Interviewer: What are the starting sequences?

Designer: The target, a methyl-accepting chemotaxis protein from Oceanobacillus, or possibly one domain of it: MQMKKEHITQITENLSDITANTQEMNGTIEEIASISEESAAGIEETAASSQQASSSMEEIAGSSEQLAKTAEELNDIVQRFKL

The starting minibinder: SALEAAREIYRTRRRLKVEFDRFIDGASEIARLSGSRRLKDLIAEAERQFDRMMDSMQENARLFELIAAES

Modelled complex:
């Protein structure tokens, strides 16, 4: 009984850490996306370089959205167990 | 159940890794093409933040497994 309560307490503390770390990481990802867009605009124009930059920006945008959604799913998983 | 929670966390962790790797691949390519040191530094910071999150998720999944084994 006490071991299970200790594990649940640790899970709750780790969730708080995950939440704080996720918020910090979202800020870093937003900055990376912003600077990547800025840098892509400054890349020398060749057809190949422009397409690589565009492709990379699409990957950044799509992956950023999925990371945010996945973080929400993690929070839901832990919250459902607590109830 | 605790075992189901652990399985969902492991599955989510794998999916996060796939998406994060795609994000880093895109950002790293822009850093390579542009030569931006600032972008490279931010990428390294994001990698450290991601590793911490992945470790915490794995520990939570392991804790759920321990709870399941105690039942």
């Amino acid at each position: 009984m006490q071991m299970k309560k200790e594990h649940i307490t640790q899970i709750t503390e780790n969730l708080s850490d995950i939440t704080a770390n996720t918020q910090e990481m979202n800020g870093t990802i937003e900055e990376i996306a912003s600077i990547s867009e800025e840098s892509a605009a400054g890349i020398e124009e060749t057809a190949a370089s422009s397409q690589q930059a565009s492709s990379s920006m699409e990957e950044i945008a799509g992956s950023s959205e999925q990371l945010a959604k996945t973080a929400e799913e993690l929070n839901d998983i832990v919250q459902r167990f607590k109830l | 159940s605790a075992l189901e929670a652990a399985r969902e966390i492991y599955r989510t962790r794998r999916r996060l890794k796939v998406e994060f790797d795609r994000f880093i691949d895109g950002a790293s390519e822009i850093a390579r093409l542009s030569g931006s040191r600032r972008l490279k530094d931010l990428i390294a910071e994001a990698e450290r933040q991601f590793d911490r999150m992945m470790d915490s998720m794995q520990e939570n999944a392991r804790l759920f497994e321990l709870i399941a084994a105690e039942s």

Interviewer: Where do they meet?

Designer: The binder's two helices lie along a helical stretch of the target, where hydrophobic residues such as I11, M25, I32, L67 and F81 sit among polar and charged ones. Every structure and outcome here is a computed prediction, with no experimental measurement behind it.

Interviewer: The first trial makes four swaps in the binder, R22W+E29P+I30Y+L63F. What happens?

Designer: The modelled interface deteriorates sharply. Binder I30 rests against target S36, A53 and S56, whereas the tyrosine meets T46. P29 loses the hydrogen bond to target Q52, which W22 now touches, while F63 keeps the leucine's partners. The binder shifts, giving up contacts with target T70, E73 and I77. Proline may disturb the first helix, but no swap is isolated.

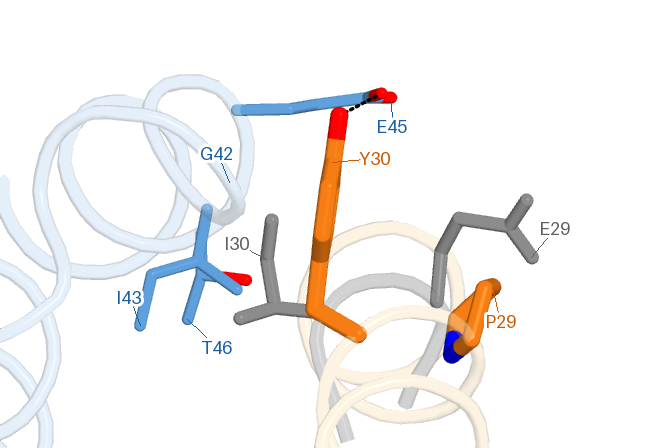
I30Y and E29P near target I43, E45 and T46, with the old binder laid onto the new pose, old side chains gray, new ones orange and target residues blue. These views use one predicted model apiece and draw its polar contacts as dashes; the discussion ignores those that don't recur across predictions.

Interviewer: Back on the starting baseline, what about L16F+F23Q+M53Q+I67R?

Designer: That is predicted to diminish binding greatly, and no reliable bound arrangement emerges. In the baseline, binder F23 nestles among target I29, I32, I60, S63 and L67, while binder M53 meets target M25. Polar glutamines plausibly suit these greasy surfaces poorly, though the swaps at 16 and 67 could also contribute.

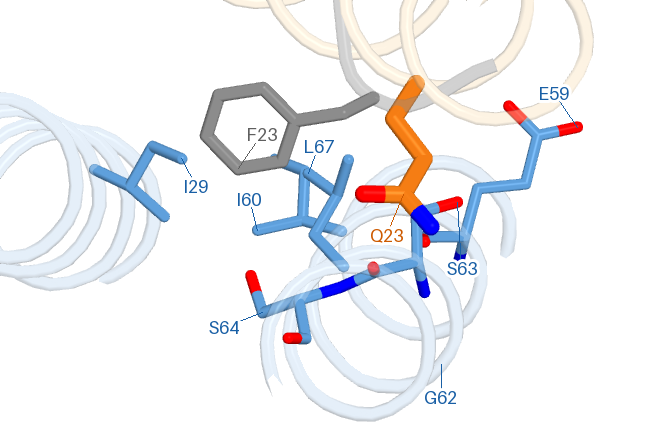
F23Q laid onto the earlier pose, near target I29, I60, S63 and L67.

Interviewer: And F23N+L39Y+F50Y+E70A?

Designer: Again the prediction is a strongly destabilized complex, without a trustworthy placement. Asparagine offers little to the hydrophobic patch around binder F23. Tyrosines also add polar hydroxyls where binder L39 meets target I32 and I35, and binder F50 meets target M25. Alanine cannot make the glutamate's side-chain hydrogen bonds. Any of these might matter.

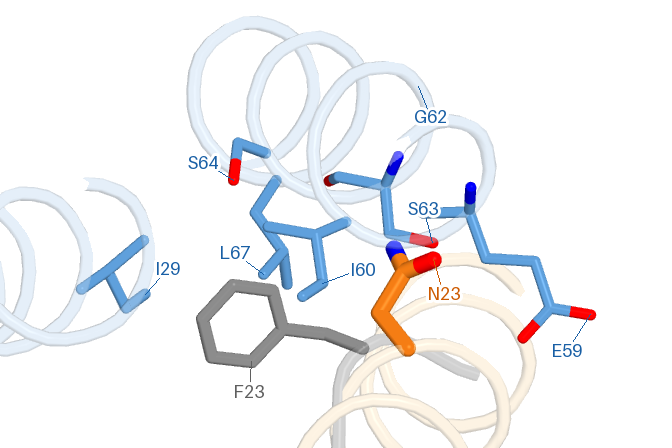
N23 from F23N, overlaid on the earlier pose beside target I29, I60 and L67.

Interviewer: How does F23L+R38K fare?

Designer: Predicted binding is about unchanged, so the baseline stays. L23 still reaches target I29 and I32, and its backbone hydrogen-bonds to target S63. K38 keeps touching target I35 but lacks the arginine's salt bridge to E31. I infer that position 23 can manage without an aromatic ring if it stays hydrophobic.

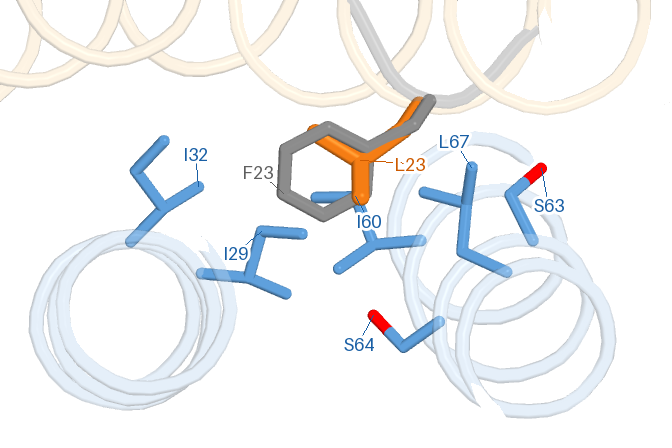
F23L among target I29, I32, I60, S63, S64 and L67.

Interviewer: What does E19T+M53L do?

Designer: The modelled interface holds about level, and neither swap is kept. T19 retains target L67 and trades Q66 for S63. L53 touches target I18 as well as the methionine's partner, M25. Those contacts bring the pair no net gain.

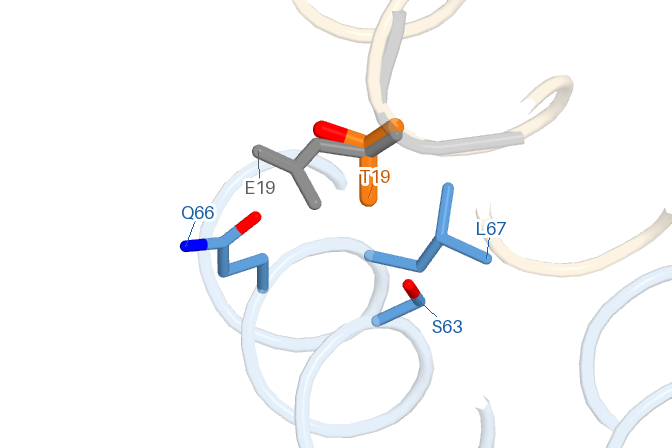
E19T beside target S63, Q66 and L67.

Interviewer: Next is E19I+G26Y+E29H+L42Q.

Designer: This set is predicted to destabilize the complex. H29 only grazes target Q52, losing the hydrogen bond. Y26 puts a large ring against target S56 where glycine took almost no room, and nearby binder I30 loses target A53, which might reflect crowding. I19 and Q42 keep their predecessors' partners.

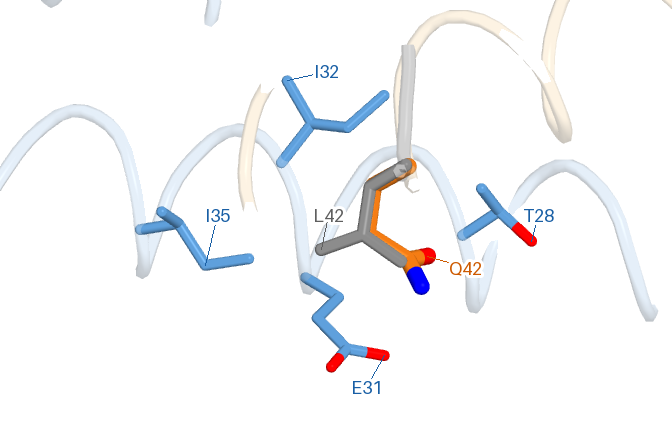
L42Q with target T28, E31, I32 and I35.

Interviewer: What comes of A2I+I43Y?

Designer: Predicted binding diminishes. Binder A2 only brushes target F81, and isoleucine finds no lasting partner. At binder position 43, both side chains merely skim target I32. Farther off, binder R52 loses its salt bridge to target E24, but the contacts at the swapped positions don't explain the decline.

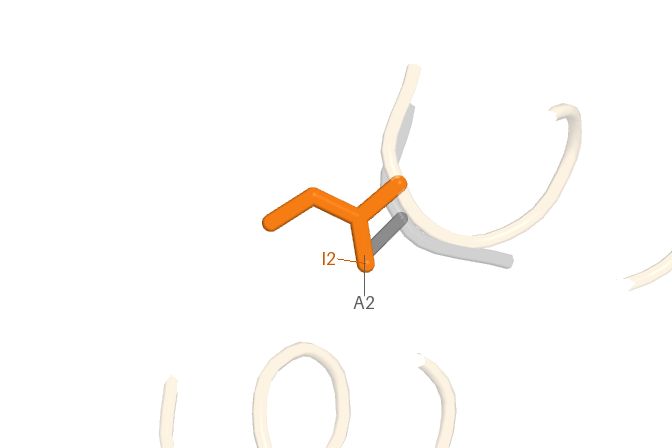
A2I with the old binder laid onto the new pose and no target residue close enough to draw.

Interviewer: And L39T+A46N+Q49L+I67F?

Designer: The modelled interface deteriorates. Threonine gives up most of binder L39's hold on target I32, I35 and S36. N46 gains a hydrogen bond to target T28 as L49 loses one. F67 leaves target K4 and H7 for M3, L74 and V78, and the binder settles differently. Its new contacts apparently fail to repay the lost ones.

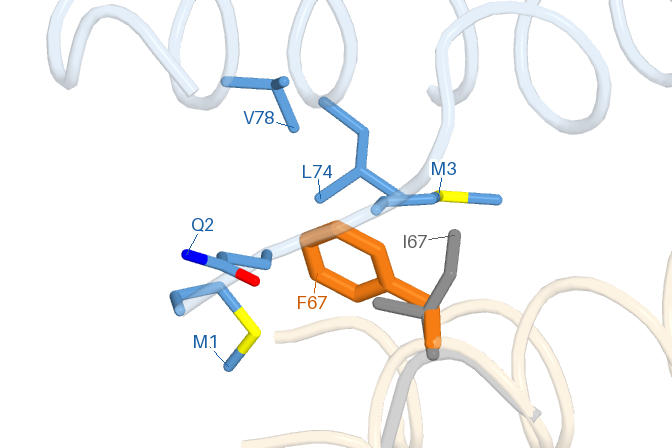
I67F near target M3, L74 and V78, with the old binder laid onto the new pose.

Interviewer: Where does L39Y+R52K+N60H+E70T lead?

Designer: To a steep fall in predicted binding, with no dependable pose. The swaps disturb binder L39's packing and the residues that hydrogen-bond to target N21, N14, K4 and H7. L39Y has now appeared in two such collapses, so tyrosine may fit badly there, though it never comes alone.

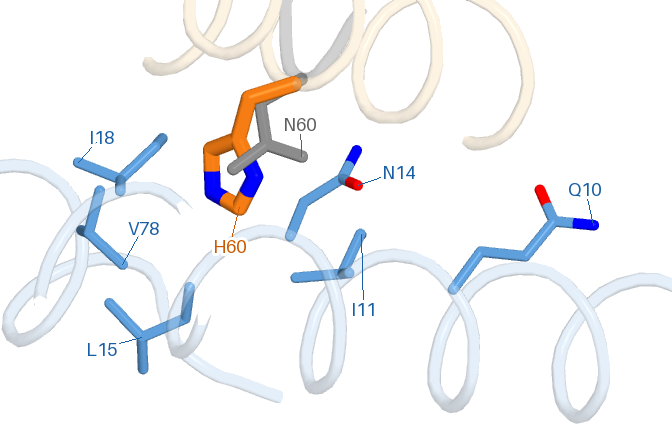
N60H near target I11, N14, L15 and I18.

Interviewer: What about R15K+N60V?

Designer: Together they are predicted to stabilize the complex, and this becomes the baseline. K15 preserves the salt bridge to target E73 and adds contact with T70. V60 gives up the asparagine's hydrogen bond to target N14 and its contact with I11, but still touches N14 and reaches L15. A small hydrophobic group may suit that partly greasy spot, though the credit is shared.

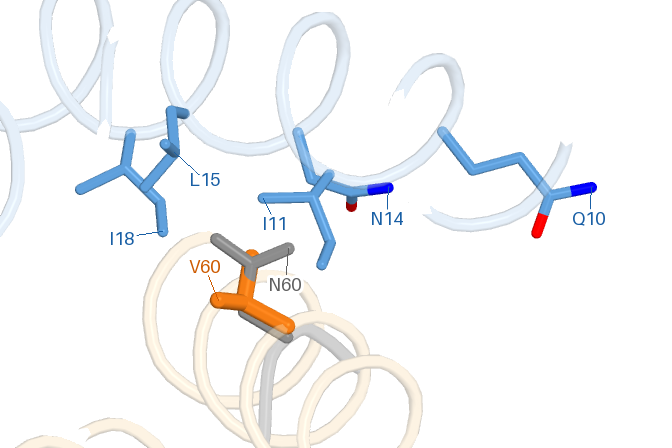
N60V facing target I11, N14, L15 and I18.

Interviewer: On that baseline, what does M53L+F64Y do?

Designer: The modelled interface improves, and both swaps carry forward. L53 spans target I18, N21 and M25, where methionine met only M25. Y64 keeps target I11 and replaces packing against F81 with a hydrogen bond to its backbone. Since M53L brought no gain alongside E19T, the tyrosine is a tempting explanation, but the baseline differs too: V60 now joins L53 at target I18.

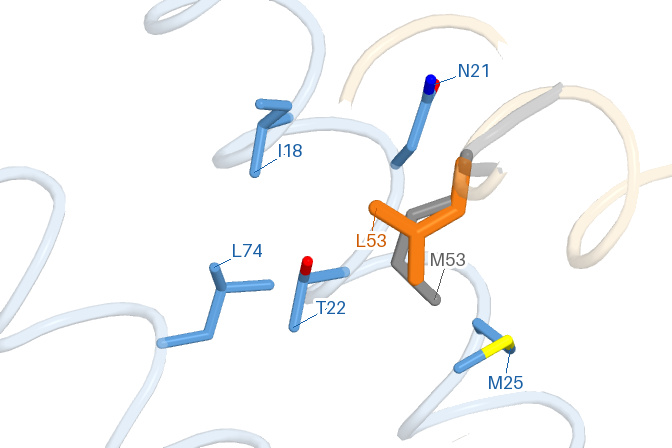
M53L beside target I18, N21, T22 and M25.

Interviewer: Then E8D+L42Q?

Designer: Predicted stability hardly moves, so neither is adopted. D8 retains contact with target I77 and the salt bridge to R80. Q42 hydrogen-bonds to target E31 while lying against I32 and I35. Glutamine seems tolerable on this border between charged and greasy surface, suggesting it was not the main trouble in its earlier trial.

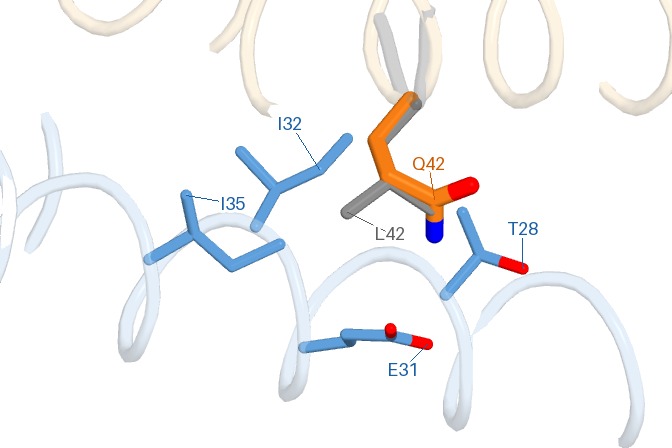
L42Q next to target E31, I32 and I35.

Interviewer: How about F50R+L63M?

Designer: The pair is predicted to destabilize the complex severely. Binder F50 lies against target M25, which arginine scarcely reaches. M63 keeps target Q10 and I11 but loses H7, and binder E4 and E8 lose target F81 and I77. I suspect the charge replacing a hydrophobic ring, although the two swaps aren't separated.

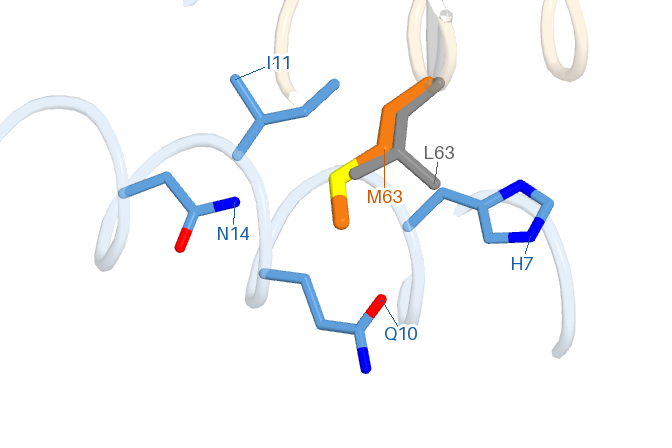
L63M near target H7, Q10, I11 and N14, with the old binder laid onto the new pose.

Interviewer: What happens with A5I+E70V?

Designer: The modelled interface is much the same, and the baseline stands. I5 touches target F81 just as alanine does. V70 loses the hydrogen bond to target H7 and finds no stable replacement, so that bond looks dispensable in this setting.

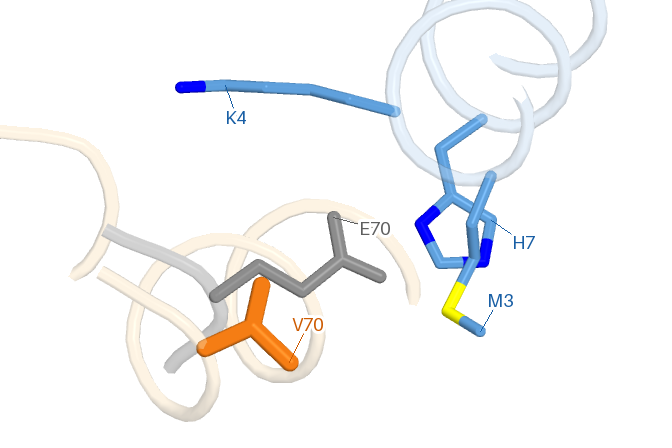
E70V near target M3, K4 and H7.

Interviewer: And E4D+K15H+E19P+S34Q?

Designer: Binding is predicted to diminish drastically. D4 loses target F81, H15 loses T70 and the E73 salt bridge, and P19 loses Q66, L67 and T70. Only Q34 keeps its partner, target S39. Histidine is shorter than lysine and usually uncharged, while proline interrupts a helix's backbone hydrogen bonding. Either could loosen the first helix's grip.

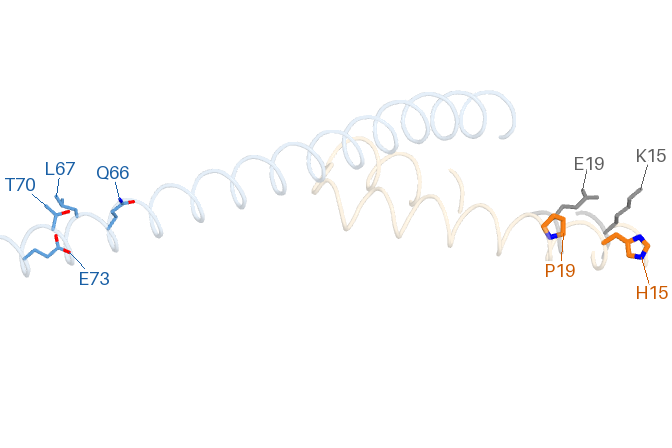
E19P and K15H opposite target Q66, L67, T70 and E73.

Interviewer: What does R32Y+E45Q give?

Designer: No appreciable change in predicted binding, so both are left behind. Binder R32 hardly reaches target Q52, and tyrosine makes no consistent contact. Q45 removes a negative charge near target E24 and hydrogen-bonds to T28. That sounds favorable, yet the pair gains nothing overall.

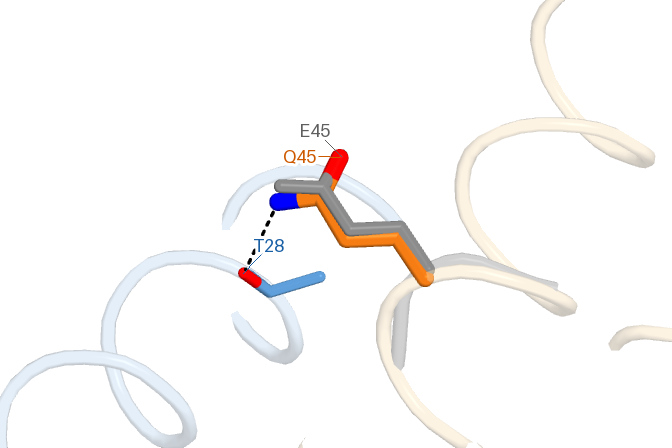
E45Q beside target T28.

Interviewer: And E45R+S56K+L63N+I67L?

Designer: These are predicted to boost binding, and all four enter the baseline. Where serine touches just target I18, K56 also forms a salt bridge with D17 and a hydrogen bond with N14. N63 hydrogen-bonds to target Q10 and N14 while keeping I11. L67 holds target K4 and trades H7 and I11 for I8. R45 makes little contact but removes the like charge near target E24. Better pairing with these polar residues is a plausible cause, though no swap is isolated.

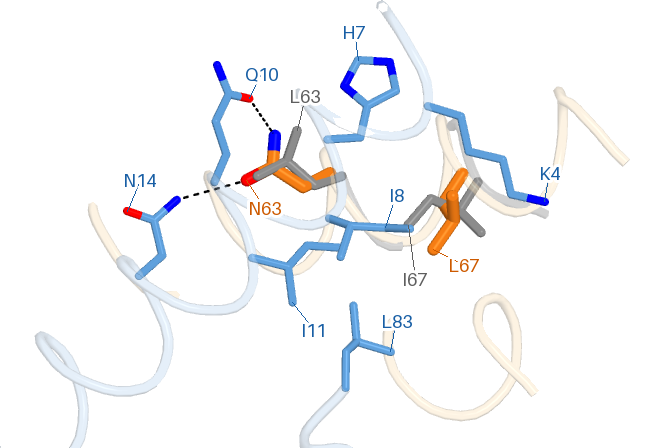
I67L and L63N along target K4, H7, I8, Q10, I11 and N14.

Interviewer: Which design is best overall?

Designer: That one, carrying R15K+E45R+M53L+S56K+N60V+L63N+F64Y+I67L. Its modelled interface is greatly improved over the start, and the prediction is confident.

Its sequence: SALEAAREIYRTRRKLKVEFDRFIDGASEIARLSGSRRLKDLIARAERQFDRLMDKMQEVARNYELLAAES

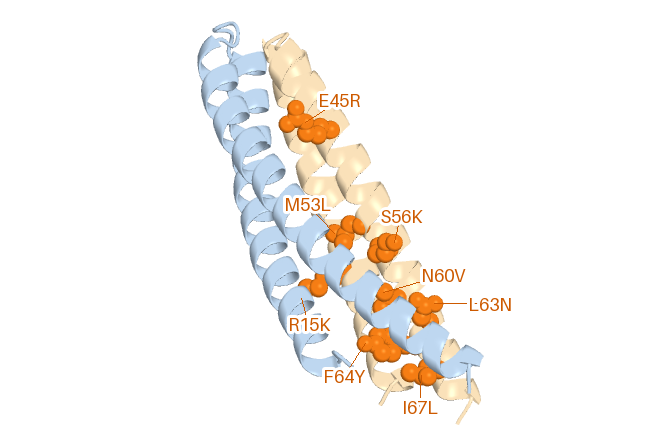
The whole final complex, with the target pale blue, the binder pale orange and side chains that differ from the start as orange spheres.

Interviewer: So what does this target want from a binder?

Designer: The predictions favor a hydrophobic strip along both helices. That means phenylalanine or leucine at binder 23 against target I29 and I32, isoleucine at 30 near target A53, leucine at 39 against target I32 and I35, and phenylalanine at 50 on target M25. Binder L53 and V60 extend the strip over target I18 and L15, and L67 reaches target I8.

Along its edges, they favor matched polar partners: binder K15 with target E73, K56 with target D17, N63 with target Q10 and N14, and Y64 with the backbone of target F81. Binder positions 5, 8, 38, 42 and 70 appear more forgiving.

They argue against polar or charged residues at binder 23 and 50, tyrosine or threonine at 39, bulky rings at 26 and 30, and proline within the first helix. Because those swaps all come in groups, each warning remains an inference.